Side-chain variants of a minibinder against an Mrr domain protein

The target was a bacterial protein containing a type IV restriction endonuclease Mrr domain. Its binding site spanned an N-terminal loop, the helix that follows, and neighboring strands and loops, where aromatic and aliphatic side chains lay among basic ones.

Target sequence: MRPIFTIHAGEYLVATKIEENFPDARVWVPSKDDGIDLLVTNREHSKSISLQVKFSKDYLGNNVKPEIAQGIKSGGWWTFNREKIETSPADYWILVTYSFHSRDFDFIFIKPSELVDLYDSLGNRERINSYIWVTKSAQCWETRGLGKKEQISIANGTYNDPSRSLTSHLNNWSSIHAICPQGS

Starting sequence of the 94-residue helical binder: HDVMIEAIKNMLDAFEYVDFDYVNKKRKDIDEDETDDELLLEILSSSLRLVEKGASEEDVRKFMSERLGLDDTDKNFLIIFNTTMNSVKKYFAQ

All structures and outcomes here were computed predictions, and none was measured in a laboratory. Each candidate was made from and compared with the working design, meaning the best design up to that point.

Candidate 1. L12R placed arginine in binder helix 1, where Leu12 had rested against target Phe55, Tyr98 and Phe105. The change was predicted to weaken the interface greatly and was dropped. The variant could not be placed on the target with confidence, probably because this aromatic patch accommodated a long, charged side chain poorly.

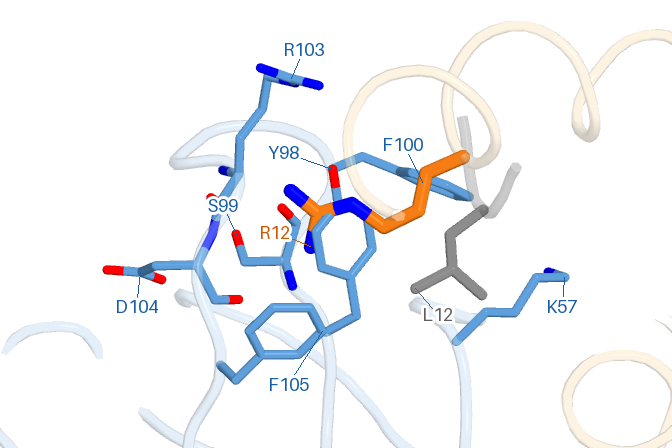
L12R laid onto the earlier design's pose, with the old side chain gray, the new one orange, and target residues including Tyr98, Phe100 and Phe105 blue. Each close-up shows one of several predicted models, with close polar atoms joined by dashes; the text goes by what most predictions agree on, which may be fewer bonds.

Candidate 2. D33E lengthened binder Asp33, a loop residue that formed a salt bridge with target Lys84. Predicted binding was probably indistinguishable from that of the working design, so Asp33 stayed. Glutamate made the same bridge, suggesting that this pairing tolerated an extra methylene group.

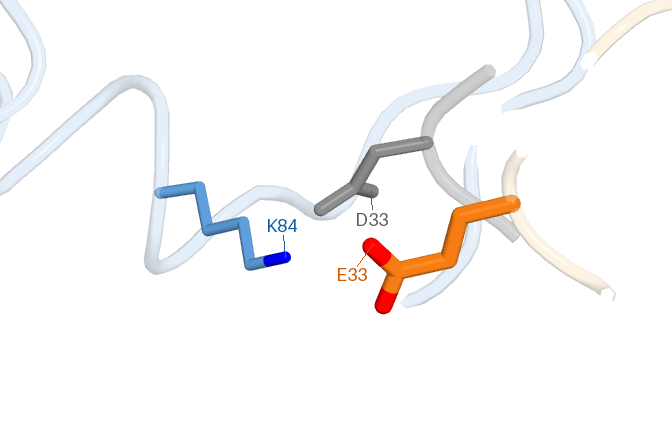
D33E beside target Lys84.

Candidate 3. N10D introduced an acid at binder Asn10, which hydrogen-bonded from helix 1 to target Arg103. Neither the variant nor the working design was predicted to bind better, and Asn10 was retained. Asp10 formed a salt bridge with Arg103, apparently an even trade for the neutral hydrogen bond.

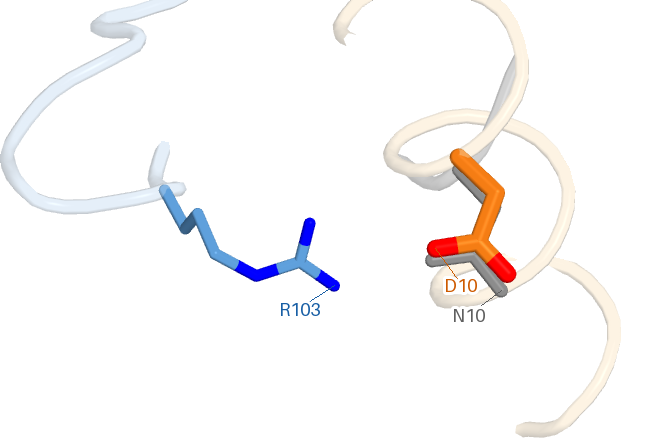
N10D beside target Arg103.

Candidate 4. K9A shortened binder Lys9 in helix 1, which lay against target Tyr98, Arg103 and Phe105 and hydrogen-bonded to the Arg103 backbone. The modelled interface weakened, and the change was discarded. Ala9 reached only Tyr98. Binder Ile8 gained contact with target Phe105, while binder Ile5 lost target Tyr12. Both the packing of the lysine chain and its hydrogen bond may have contributed.

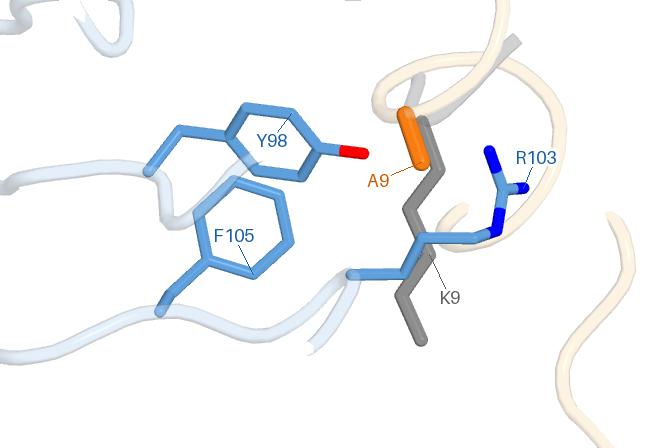
K9A with target Tyr98, Arg103 and Phe105.

Candidate 5. N10Y put an aromatic ring in place of binder Asn10, the hydrogen-bond partner of target Arg103. The prediction marked it as probably looser than the working design, which was kept. Tyr10 only grazed Arg103. Together with N10D, this suggested that the position suited a compact polar group able to engage the arginine.

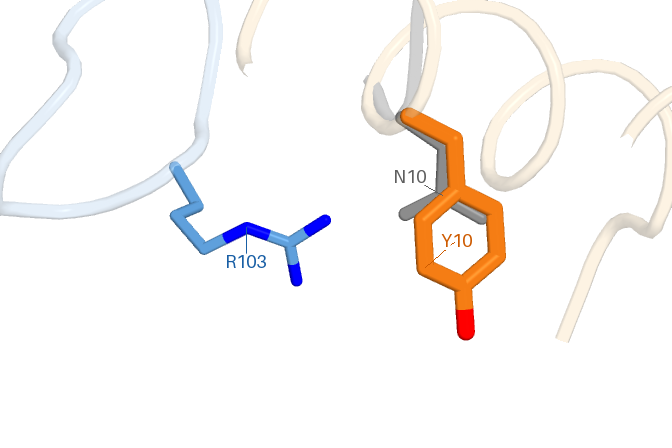
N10Y beside target Arg103.

Candidate 6. T73S removed a methyl group from binder Thr73, a loop residue without persistent target contact. Of the two designs, neither emerged as the better predicted binder, and Thr73 remained. Ser73 also stayed out of the interface, which probably explained the tie. Contact between binder Ile8 and target Leu13 lapsed at no evident cost.

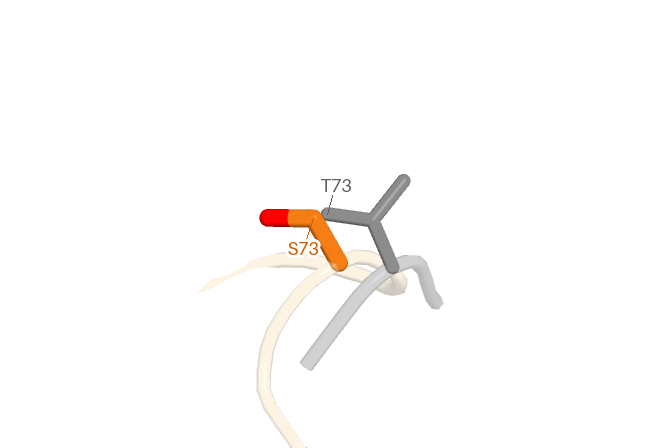
T73S, with no target residue close enough to be drawn.

Candidate 7. F15Q substituted a polar amide for binder Phe15, which leaned from helix 1 on target Lys57. The computed interface strengthened, and this candidate became the working design. Gln15 lay against target Phe100, and binder Thr35 gained a hydrogen bond to the target Phe55 backbone. Binder Ile8 and Leu12 lost contact with target Leu13 and Phe55, respectively. Removing the rigid ring may have let the binder settle differently, bringing its loop toward the target strand.

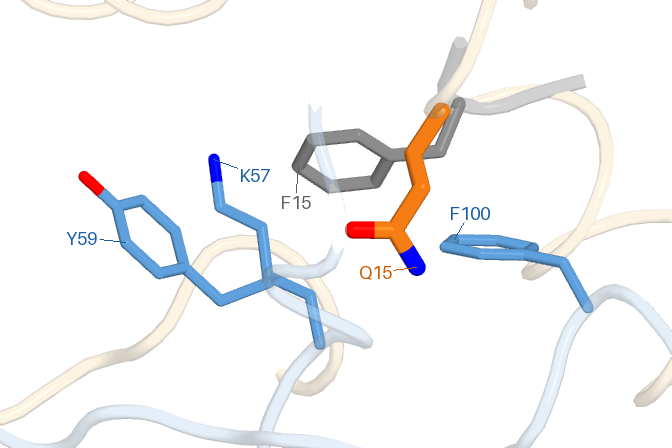
F15Q with target Lys57, Tyr59 and Phe100.

Candidate 8. D13A removed the carboxylate of binder Asp13 in helix 1, which touched and hydrogen-bonded to target Tyr98 and formed a salt bridge with target Arg103. Binding was expected to be far looser than in the working design, and Asp13 was kept. Ala13 merely brushed target Tyr98 and Phe100. Binder Ile8 and Leu48 gained packing on target Leu13 and Phe5, respectively, while binder Asp36 approached the like charge of target Asp58. The lost polar interactions were the likeliest cause, perhaps compounded by that repulsion.

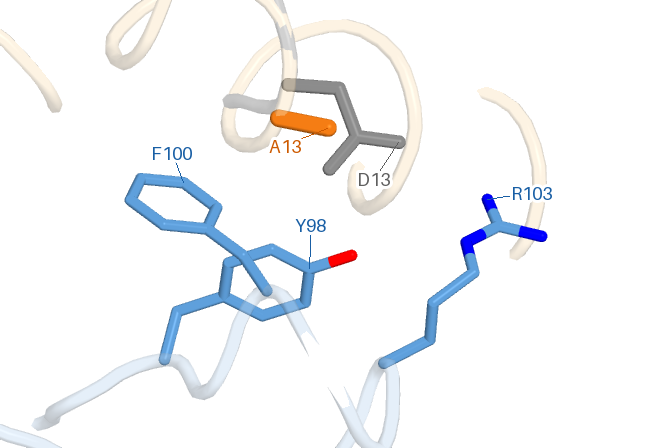
D13A with target Tyr98, Phe100 and Arg103.

Candidate 9. E16K reversed the charge of binder Glu16, a helix 1 residue resting on target Phe100. Of the two, the variant was the better predicted binder, and the change was carried forward with F15Q. Lys16 rested on the same ring, so the contacts did not explain the gain. A cation can interact favorably with an aromatic face, but that remained conjecture here.

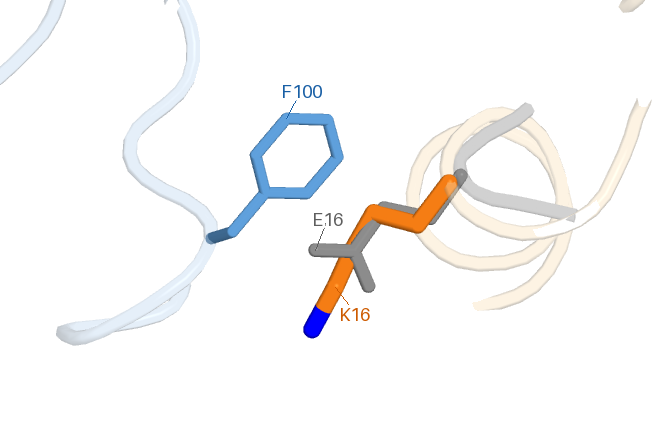
E16K beside target Phe100.

Candidate 10. R49I placed a branched hydrophobic residue in binder helix 3, where Arg49 had hydrogen-bonded to the target Phe5 backbone. Modelling indicated a weaker interface, and the change was not adopted. Ile49 packed against Phe5 without the hydrogen bond, and the binder shifted. Its Leu12 regained target Phe55 and its Gln15 bonded to target Lys57. However, its Asp2 and Met4 lost packing on target Tyr12 and Ala9, and its Asp33 lost the bridge to target Lys84. These losses apparently outweighed the gains.

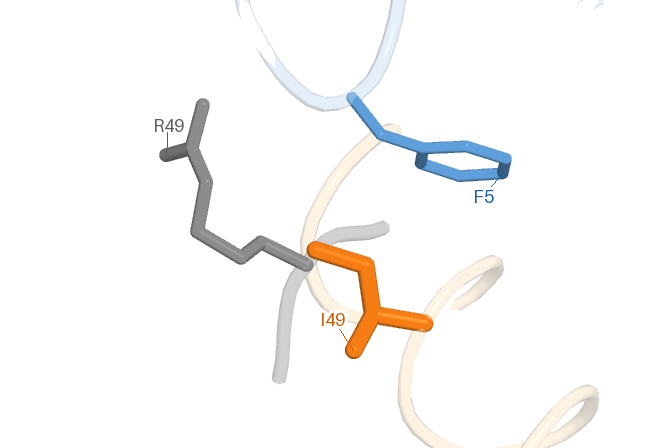
R49I beside target Phe5.

Candidate 11. D37S put a small neutral residue at binder Asp37 in helix 3, which touched and hydrogen-bonded to target Ser56. The prediction marked it as probably tighter, and it became the working design. Ser37 stayed against Ser56 and hydrogen-bonded to the backbone of target Ser56 and Lys57. A short hydroxyl, able to donate as well as accept hydrogen bonds, plausibly fitted this stretch of main chain better than a carboxylate.

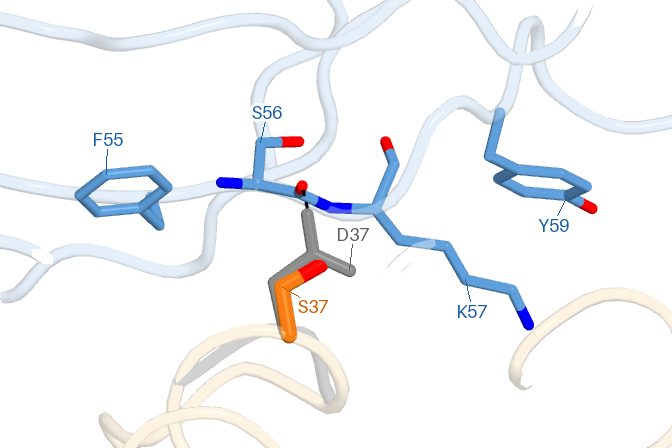
D37S with target Phe55, Ser56, Lys57 and Tyr59.

Candidate 12. S45F enlarged binder Ser45 in helix 3, which touched target His8 and hydrogen-bonded to the target Ala9 backbone. The working design was the better predicted binder of the pair and was retained. Phe45 spread across target Ile7, His8, Ala9 and Tyr12 but lacked the hydrogen bond. Binder Leu12 regained target Phe55 and binder Arg49 bonded to the target Ile7 backbone, whereas binder Ser37 lost its bond to target Ser56. Broader packing seemingly failed to repay the lost serine bonds.

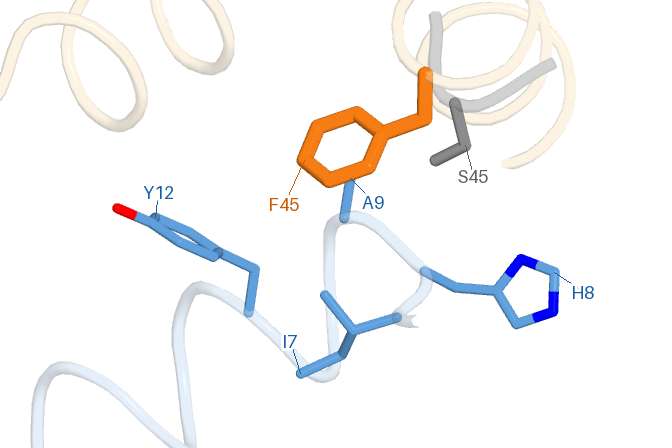
S45F with target Ile7, His8, Ala9 and Tyr12.

Candidate 13. D2I replaced binder Asp2, which preceded helix 1 and both touched and hydrogen-bonded to target Tyr12. The interface was predicted to weaken, so Asp2 stayed. Ile2 found no lasting partner on the target. The hydrogen bond had probably held this end of the binder against the tyrosine, a role that a hydrocarbon side chain could not fill.

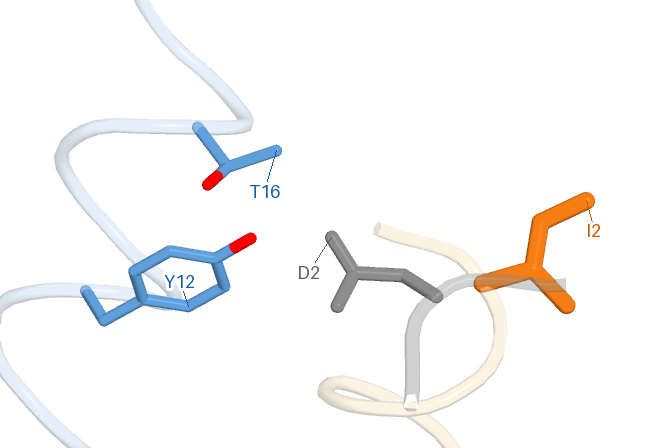
D2I with target Tyr12 and Thr16.

Candidate 14. I8F introduced a ring at binder Ile8 in helix 1, which sat against target Ala9 and Phe105. Computed binding was far looser than for the working design, and the change was dropped. Phe8 contacted target Ala9, Tyr12 and Leu13. Binder Thr35 and Glu38 lost their hydrogen bonds to the target Phe55 backbone, as did binder Ser45 to that of target Ala9. The added bulk may have wedged the surfaces apart.

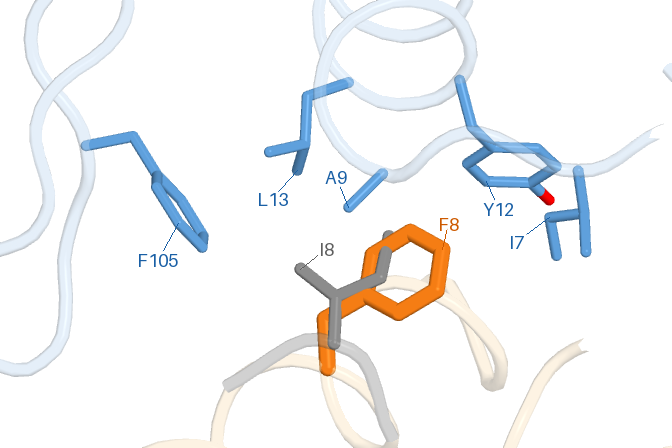
I8F with target Ile7, Ala9, Tyr12, Leu13 and Phe105.

Candidate 15. A93S added a hydroxyl to binder Ala93 in helix 5, which had no stable contact with the target. Neither design was predicted to bind better than the other, and Ala93 was kept. Ser93 likewise engaged nothing consistently, so the hydroxyl presumably had little to contribute.

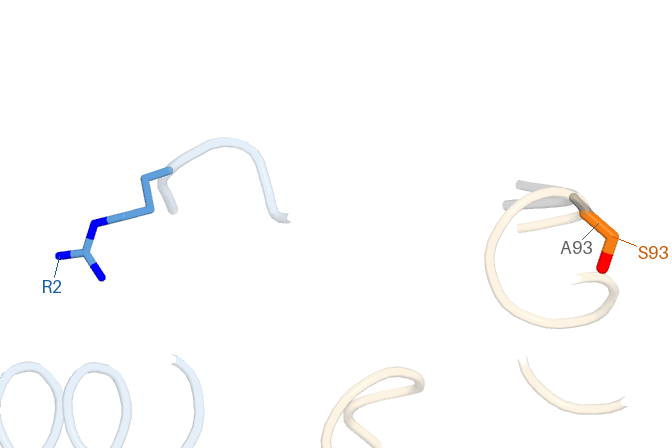
A93S with target Arg2.

Candidate 16. E52S shortened and neutralized binder Glu52, which lay against target Phe5 from helix 3. The modelled interface was about as strong as before, and the working design stood. Ser52 still touched Phe5, and binder Asp36 gained packing against target Lys57. Neither the length nor the charge of the glutamate appeared essential.

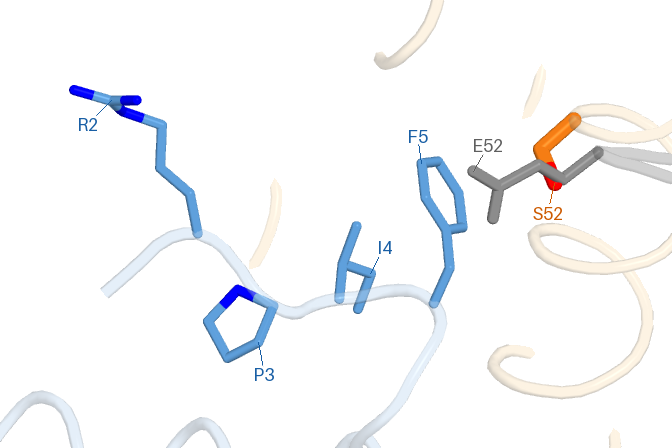
E52S with target Arg2, Pro3, Ile4 and Phe5.

Candidate 17. V23I enlarged binder Val23, a helix 2 residue outside the interface. Its expected affinity was probably indistinguishable from that of the working design, and Val23 remained. Ile23 made no sustained target contact either, which likely accounted for the neutral result.

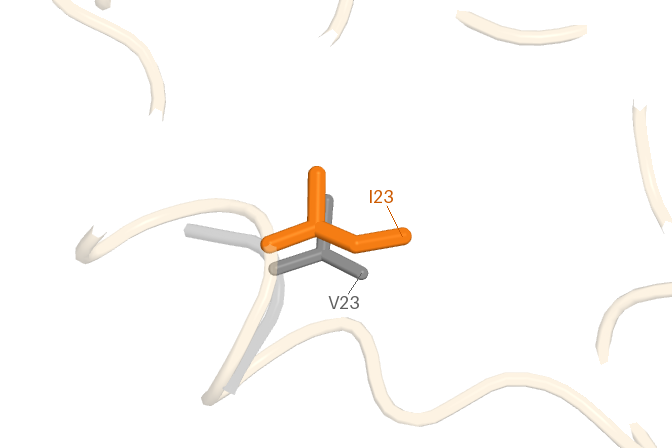
V23I, with no target residue near enough to be shown.

Candidate 18. K9V put a short, branched side chain at binder Lys9, which still contacted target Tyr98, Arg103 and Phe105 and bonded to the Arg103 backbone. Of the two, the working design was predicted to bind better and was kept. Val9 preserved the packing partners but not the hydrogen bond. Binder Glu6 lost its salt bridge to target Arg103, while binder Asp36 gained packing on target Lys57. Since both alanine and valine forfeited the backbone bond, packing alone seemed insufficient at this position.

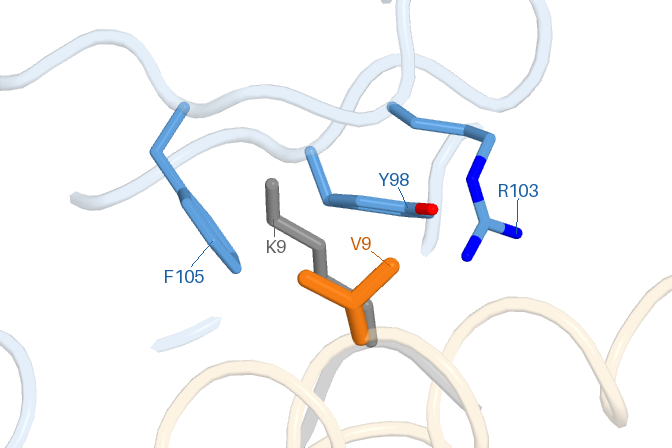
K9V with target Tyr98, Arg103 and Phe105.

The best design overall was candidate 11, carrying F15Q+E16K+D37S. It was predicted to bind far better than the starting design, and its interface was modelled with confidence.

Final binder sequence: HDVMIEAIKNMLDAQKYVDFDYVNKKRKDIDEDETDSELLLEILSSSLRLVEKGASEEDVRKFMSERLGLDDTDKNFLIIFNTTMNSVKKYFAQ

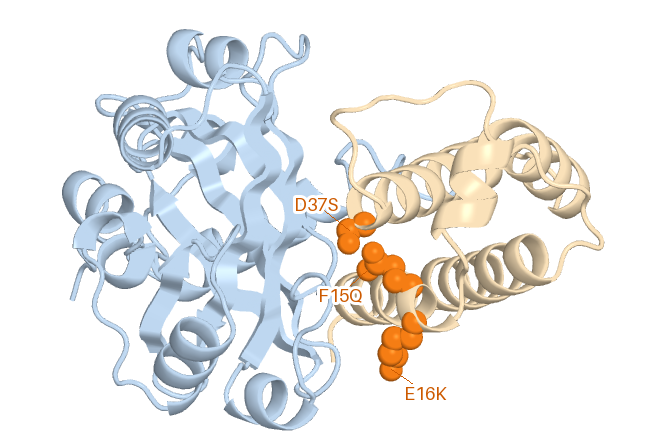
The final complex, with the target pale blue, the binder pale orange, and the side chains of F15Q+E16K+D37S as orange spheres.

Taken together, the predictions favored a binder whose helix 1 matched both the nonpolar surface of the target and its polar groups. Binder Ile8 and Leu12 supplied moderately sized aliphatic side chains to the patch around target Ala9, Tyr98 and Phe105, and binder Asp13 supplied an acid to target Tyr98 and Arg103. Phenylalanine at binder position 8, arginine at 12 and alanine at 13 carried the largest predicted penalties. Target Arg103 was also best served by lysine at binder position 9 and by asparagine or aspartate at 10. Near target Phe100, glutamine was preferred to phenylalanine at binder position 15, and lysine to glutamate at 16.

Beyond helix 1, the predictions favored hydrogen bonds to the target backbone, with small hydroxyls at binder Ser37 and Ser45 meeting target Ser56 and Lys57 and target Ala9, respectively. Replacing hydrogen-bonding residues with hydrophobic ones was disfavored at binder positions 2, 9, 45 and 49, even where packing was kept or extended, although binder Arg49 had no persistent contact in the final complex. Either acid served at binder position 33 opposite target Lys84, serine was tolerated at binder position 52, and conservative changes outside the interface made no appreciable predicted difference.